# Changing a minibinder against hydroxyacylglutathione hydrolase GloC

The target is bacterial hydroxyacylglutathione hydrolase GloC.

Target sequence: MQVKKFTFNPFQENTFILFDDTKECLIVDAGCYFPEEFVQLKKFIEENDLVPQKLISTHSHLDHVFGNHIVTKELKLQLGIHPEDEQTLKMLKTTADLYQVPNVFESPEPDFYFEHGDTIKFGKSELEVRFVPGHAPGHVVFVDHKDSLVINGDCLFAGSIGRTDLPGGDHATLLKSIQEQLFTLPDEYVVYCGHGPETTVGDEKRTNPFF

Starting binder: MRRKTRAERLFERNAEEQFREIRPLLEKIFSEEELEELREALRGTAFLGAMNPRAFRRYQRLLAKAVKALDPEEERRLFELGRKYADKDFAEAR

Predicted starting complex, target first:
Amino acid sequence: MQVKKFTFNPFQENTFILFDDTKECLIVDAGCYFPEEFVQLKKFIEENDLVPQKLISTHSHLDHVFGNHIVTKELKLQLGIHPEDEQTLKMLKTTADLYQVPNVFESPEPDFYFEHGDTIKFGKSELEVRFVPGHAPGHVVFVDHKDSLVINGDCLFAGSIGRTDLPGGDHATLLKSIQEQLFTLPDEYVVYCGHGPETTVGDEKRTNPFF
Amino acid sequence: MRRKTRAERLFERNAEEQFREIRPLLEKIFSEEELEELREALRGTAFLGAMNPRAFRRYQRLLAKAVKALDPEEERRLFELGRKYADKDFAEAR
Repeated sequence: MQVKKFTFNPFQENTFILFDDTKECLIVDAGCYFPEEFVQLKKFIEENDLVPQKLISTHSHLDHVFGNHIVTKELKLQLGIHPEDEQTLKMLKTTADLYQVPNVFESPEPDFYFEHGDTIKFGKSELEVRFVPGHAPGHVVFVDHKDSLVINGDCLFAGSIGRTDLPGGDHATLLKSIQEQLFTLPDEYVVYCGHGPETTVGDEKRTNPFF
Repeated sequence: MRRKTRAERLFERNAEEQFREIRPLLEKIFSEEELEELREALRGTAFLGAMNPRAFRRYQRLLAKAVKALDPEEERRLFELGRKYADKDFAEAR
């Protein structure tokens, strides 16, 4: 599979399109916020003749779900999350008001759920879902073993880890999740992060200051 | 420059209280300049951190330095205090 990254919204959140040679694709963490950002996403889909299948989230912090309403409506997609992520998704408007982020639209309710150990399929590709709480209570990662990559959200970063001081966060839990679910992947796996650049499992095992 | 809201003043007060509680853990590790940088980073992340990725990255860099120097009990205490003040912010801003 191929990974297209877009960096959206004032939080510089990474939205991903995952696609293969069948042209089927998944959209991960719809962070489009400014009107031109959805236009960019739609233009990439159209120019590459991609066929979106579903919208899925690593977790539902506001910056990862700003665009849920427009992506699901305009592309006619079902939304999937982990069941433990539902409270975070429901807090979207409350959190936006707290941080004084204007022009935030409610997310649609999820249409389907996935849990640890589930497989999400599109085209000839498949993703293993792994549950990795600590940054958010319903946080998951999506692992592609065929191409040795993981869509990690805000669990692990190049040289850092996700914050754990938001509601439902816990530092010890996040460290455990990374050690059990990410650092058990082969070293060559590329980690695509919810913010910032890619890294690898091997690099972070060797150099991440939190381990 | 606009007037600060009640929520902004609350978050800034809680960030100052958090800094006062974490300072004893870090003053043996950080210079006075670094302590002031941390204090300002905490204030920047307390209210507009979600809108200010540079302030958040600065806070995370300082936190990574602290974690490398603290023993496990001190590290746990640092993050317990972070969670305490985050919970206080959300409870009081409601």

Every structure and binding effect described here is a computed prediction, not a measurement.

## Step 1

Q: Is there any binding benefit from K68F in the starting binder?

A: None; it is a large predicted liability. K68, in binder helix 3, rests against target P209, while the variant has no reliable bound structure. A rigid ring may fit there less well than a flexible lysine. The starting design remains the current lead.

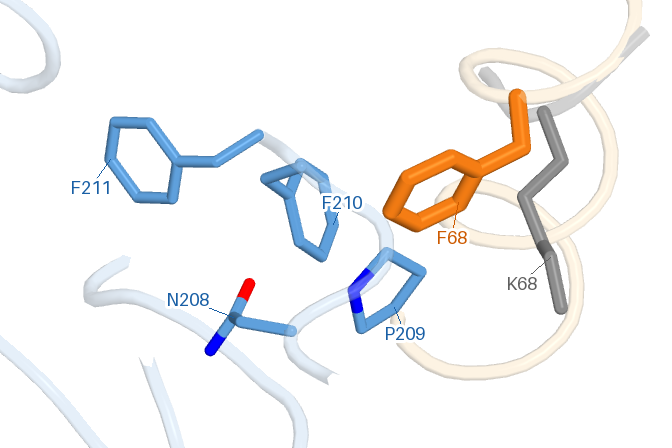
K68F is overlaid on the earlier pose near target P209 and F210, with the old side chain gray, the new one orange and target residues blue. Dashes in these pictures mark polar contacts in a single prediction; the text goes by what most predictions agree on, which may be fewer bonds.

## Step 2

Q: A quick check on F11V with F90M: gain, loss, or wash?

A: A predicted wash, so neither change is kept. In binder helix 1, the smaller V11 only grazes target L98. In helix 4, M90 keeps target P167 but loses L98. New contacts may compensate: the binder's T45 backbone hydrogen-bonds to target R163, and binder A86 meets target L166.

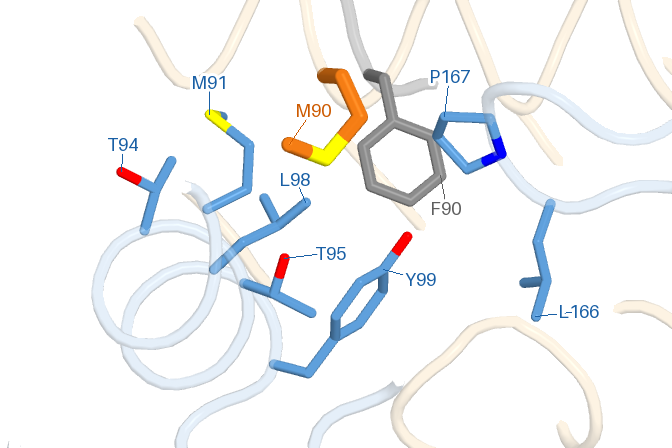
F90M is shown with target L98, Y99, L166 and P167.

## Step 3

Q: Does A50F with D89S improve the fit to the target?

A: Yes, predicted binding improves greatly. Binder loop residue 50 trades target F11 for F157 and H195, and binder F47 gains target L98. Position 89, in helix 4, has no steady contact before or after. The new aromatic packing is the likelier cause, though neither change is tested alone. Both carry forward.

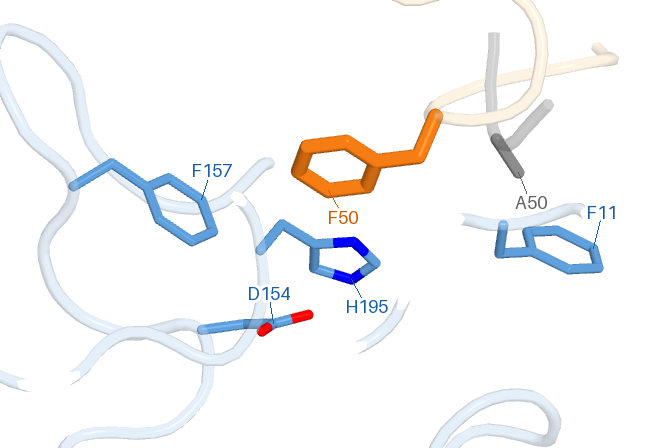
A50F is shown near target F11, F157 and H195, with the old binder overlaid on the new pose.

## Step 4

Q: Is the L48P variant expected to bind more tightly or more loosely than the current lead?

A: More tightly, by prediction, and the change is kept. Binder L48 only brushes target F11, whereas P48 nestles against target Y99 and L166. Proline may steady the loop while offering a compact nonpolar surface. That apparently outweighs binder F50 losing target H195 and binder M51 losing target F11.

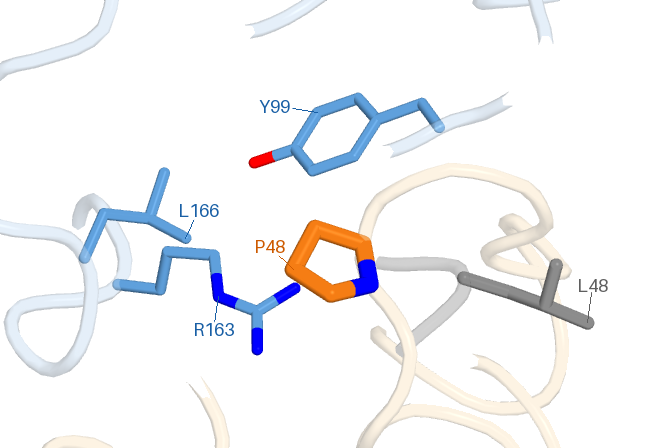
L48P is shown with target Y99, R163 and L166.

## Step 5

Q: Does binding benefit from Q60H with A86P?

A: No, the pair is a large predicted liability and is dropped. In the current lead, Q60 in helix 3 hydrogen-bonds to target S160 and the I161 backbone and touches target F210, while binder A86 lies against target D165. The variant cannot be placed confidently. Proline may disrupt helix 4, but histidine could share the blame.

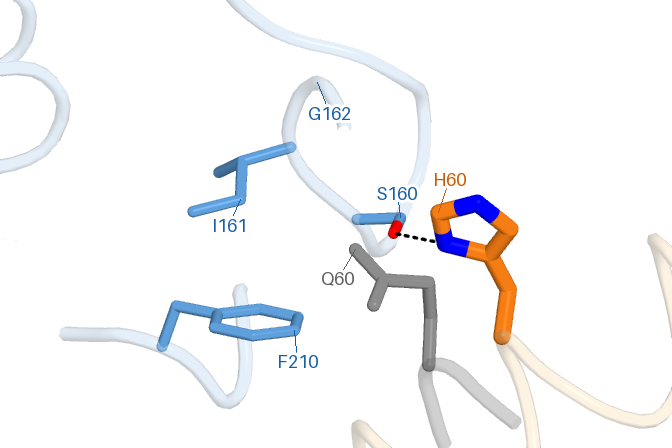
Q60H is shown with target S160, I161 and F210.

## Step 6

Q: Is F90L a gain, a loss, or a wash?

A: A predicted loss, so F90 stays. Its ring now spans target L98, L166 and P167, and leucine misses L166, probably for lack of reach. Binder A64 also loses target F210. New contacts from binder M51, P53 and V67 to target F11, Q12 and P209, respectively, do not appear to compensate.

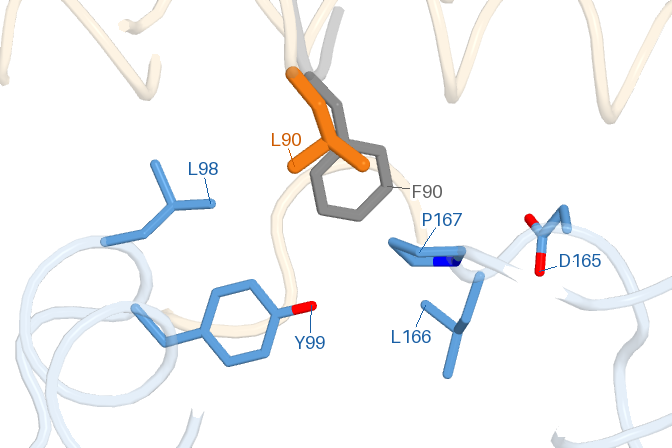
F90L is shown with target L98, L166 and P167.

## Step 7

Q: Does A64Q with F79M improve complementarity at the interface?

A: No, predicted binding worsens sharply, and the current lead stands. Binder A64 in helix 3 sits against target P209 and F210, and binder F79 in helix 4 against target H171. No dependable complex emerges for the variant. Glutamine may crowd a tight nonpolar spot, or methionine may replace the ring poorly.

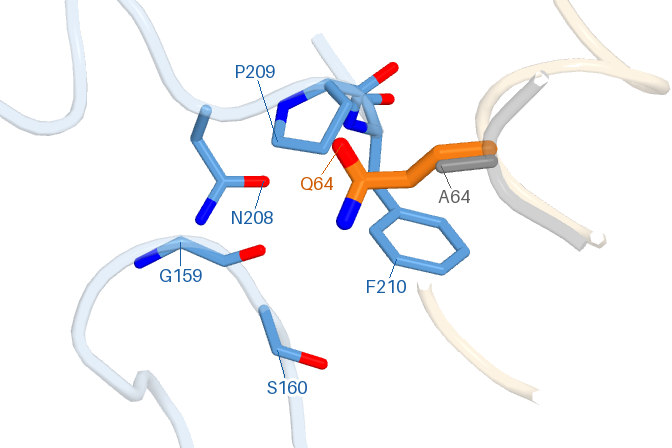
A64Q is overlaid on the earlier pose near target P209 and F210.

## Step 8

Q: Would T5S with Q60N bind more tightly or more loosely than the current lead?

A: More tightly in the model, so both carry forward. Binder loop residue 5 touches target Q100 either way. The shorter N60 merely grazes target S160, giving up glutamine's hydrogen bonds and its contact with target F210. Binder M51 and V67 gain target F11 and P209, respectively, while binder F56 and A64 lose target R163 and F210. These contacts do not clearly explain the gain.

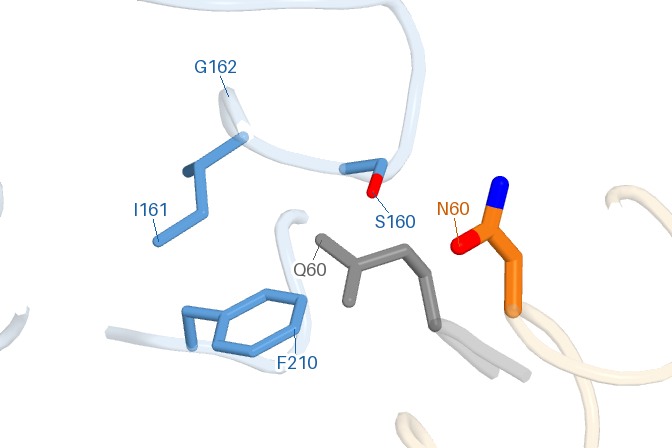
Q60N is shown with target S160, I161 and F210.

## Step 9

Q: Any binding benefit from E75Q with A86L?

A: None; the predicted penalty is large, and neither is kept. On the current lead's helix 4, E75 hydrogen-bonds to target H171 and A86 touches target D165. The variant finds no trustworthy placement. Removing the charge may weaken that bond, or leucine may be too bulky.

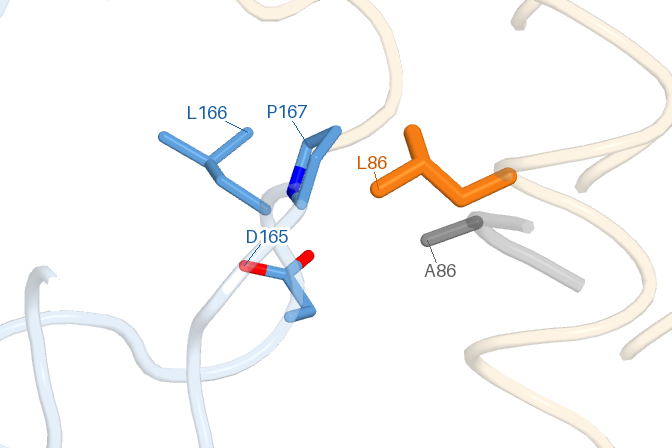
A86L is shown with target D165, L166 and P167.

## Step 10

Q: A quick check on F90I: gain, loss, or wash?

A: A computed loss, so F90 remains. Like leucine, isoleucine keeps target L98 and P167 but misses L166. Binder R83 also loses hydrogen bonds to the target backbone at T164 and L166. The ring seems to cover this patch better. Methionine's apparent tolerance in step 2 comes with a second change, in a design where F90 does not yet reach target L166.

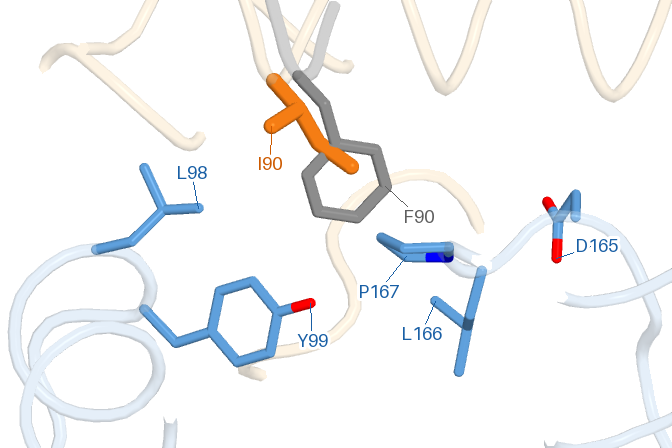
F90I is shown with target L98, L166 and P167.

## Step 11

Q: Does G49A with F90I make the interface more complementary?

A: No, modelled binding worsens greatly, and both are discarded. Binder I90 again misses target L166, while loop residue A49 presses on target Y99, which glycine only skims. Despite gains elsewhere, binder P48, V67 and R83 lose target L166, P209 and T164, respectively. The drop exceeds that of F90I alone, suggesting that the added methyl unsettles the loop.

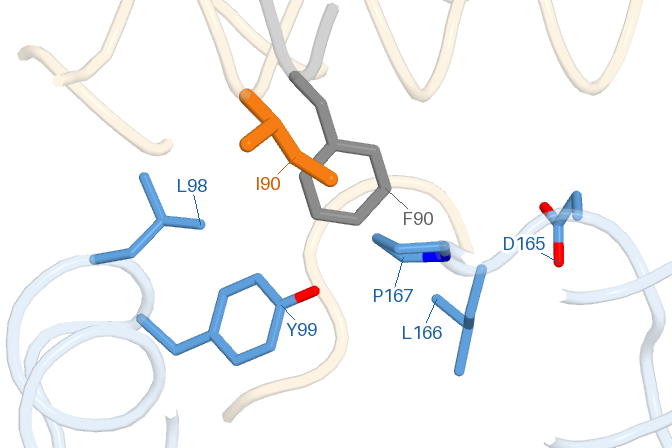
F90I appears beside target L98, Y99, L166 and P167.

## Step 12

Q: Should E75Q with R83M bind more tightly or more loosely than the current lead?

A: Far more loosely, by prediction, so neither is kept. Binder R83 in helix 4 hydrogen-bonds to the target backbone at T164, D165, L166 and G169, which methionine's side chain cannot reproduce. The bond from binder E75 to target H171 may suffer too. With no reliable complex for the variant, both explanations remain open.

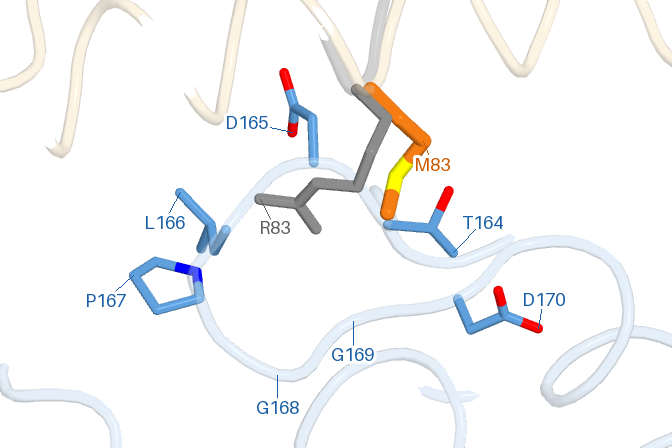
R83M is overlaid on the earlier pose near target T164, D165, L166 and G169.

## Step 13

Q: Does M51L with F90I bring any binding benefit?

A: No, it is a predicted liability, and the current lead holds. Binder loop residue 51 shifts from target F11 to P10. Binder I90 again misses target L166, and binder R83 loses the same bonds as in step 10. The outcome resembles F90I alone, so M51L seems to add little either way.

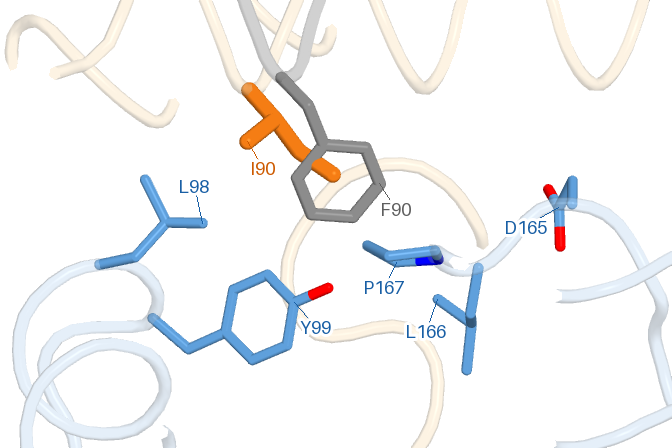
F90I is drawn with target L98, D165, L166 and P167.

## Step 14

Q: Is E75Q with A93E a gain, a loss, or a wash?

A: A large predicted loss, and the pair is dropped. Binder A93, late in helix 4, lightly touches target L98, and binder E75 bonds to target H171. The variant's placement is uncertain. Every variant with E75Q fares badly, which casts suspicion on it, but it never appears alone, and a charge near target L98 could also hurt.

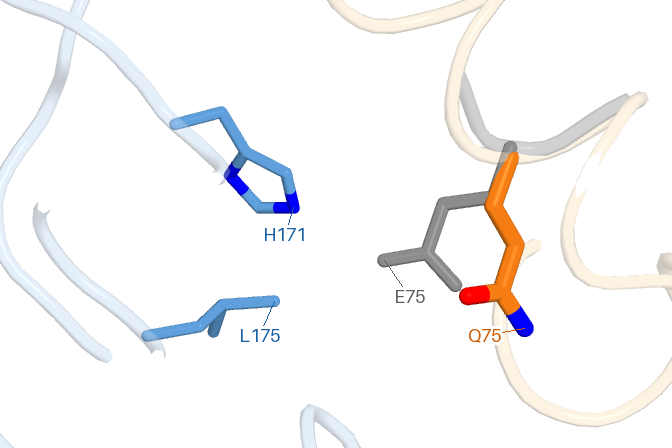
E75Q is overlaid on the earlier pose near target H171 and L175.

## Step 15

Q: Does A7I with E75N improve the fit to the target?

A: No, predicted binding worsens greatly, and neither is kept. Binder I7 in helix 1 stays peripheral, brushing target Q100 as well as L98. The shorter, neutral N75 loses the hydrogen bond to target H171, and binder V67 leaves target P209 and F210. These losses plausibly outweigh new contacts with target Q100, S160 and R163.

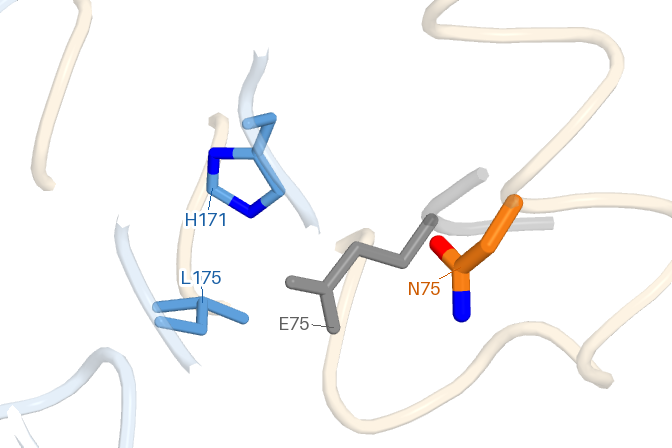
E75N is shown with target H171 and L175.

## What the predictions favor

The best design comes from step 8. It carries T5S, L48P, A50F, Q60N and D89S, and is predicted to bind far better than the start.

Final binder: MRRKSRAERLFERNAEEQFREIRPLLEKIFSEEELEELREALRGTAFPGFMNPRAFRRYNRLLAKAVKALDPEEERRLFELGRKYADKSFAEAR

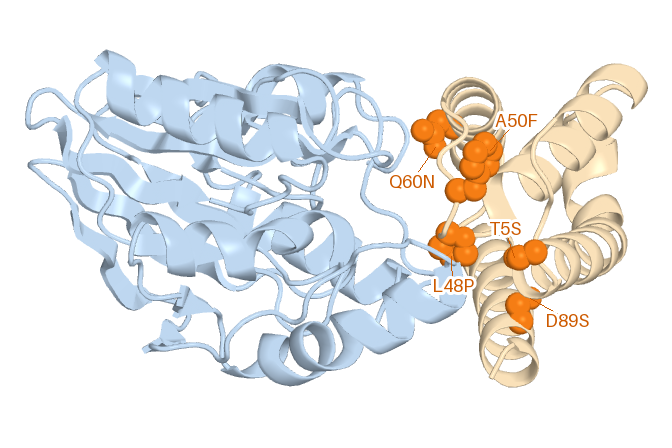
The final complex shows the target in pale blue and the binder in pale orange, with changed side chains as orange spheres.

In the binder's loop, the predictions favor proline at 48 against target Y99 and L166, and probably glycine at 49. They also favor F50 with S89 and S5 with N60, though only as tested pairs, and F50 is not among the final steady contacts. Binder helix 3 covers target P209 and F210 with nonpolar L63, small A64, V67 and flexible K68.

On binder helix 4, they favor an acidic E75 and an aromatic F79 at target H171, arginine at 83 to bond with the target backbone, a small A86 against target D165, and phenylalanine at 90 across target L98, L166 and P167. They argue against phenylalanine at binder position 68 and leucine or isoleucine at 90. Less certainly, since the changes come in pairs, they discourage neutralizing E75, replacing R83, enlarging A64, or putting proline or leucine at 86.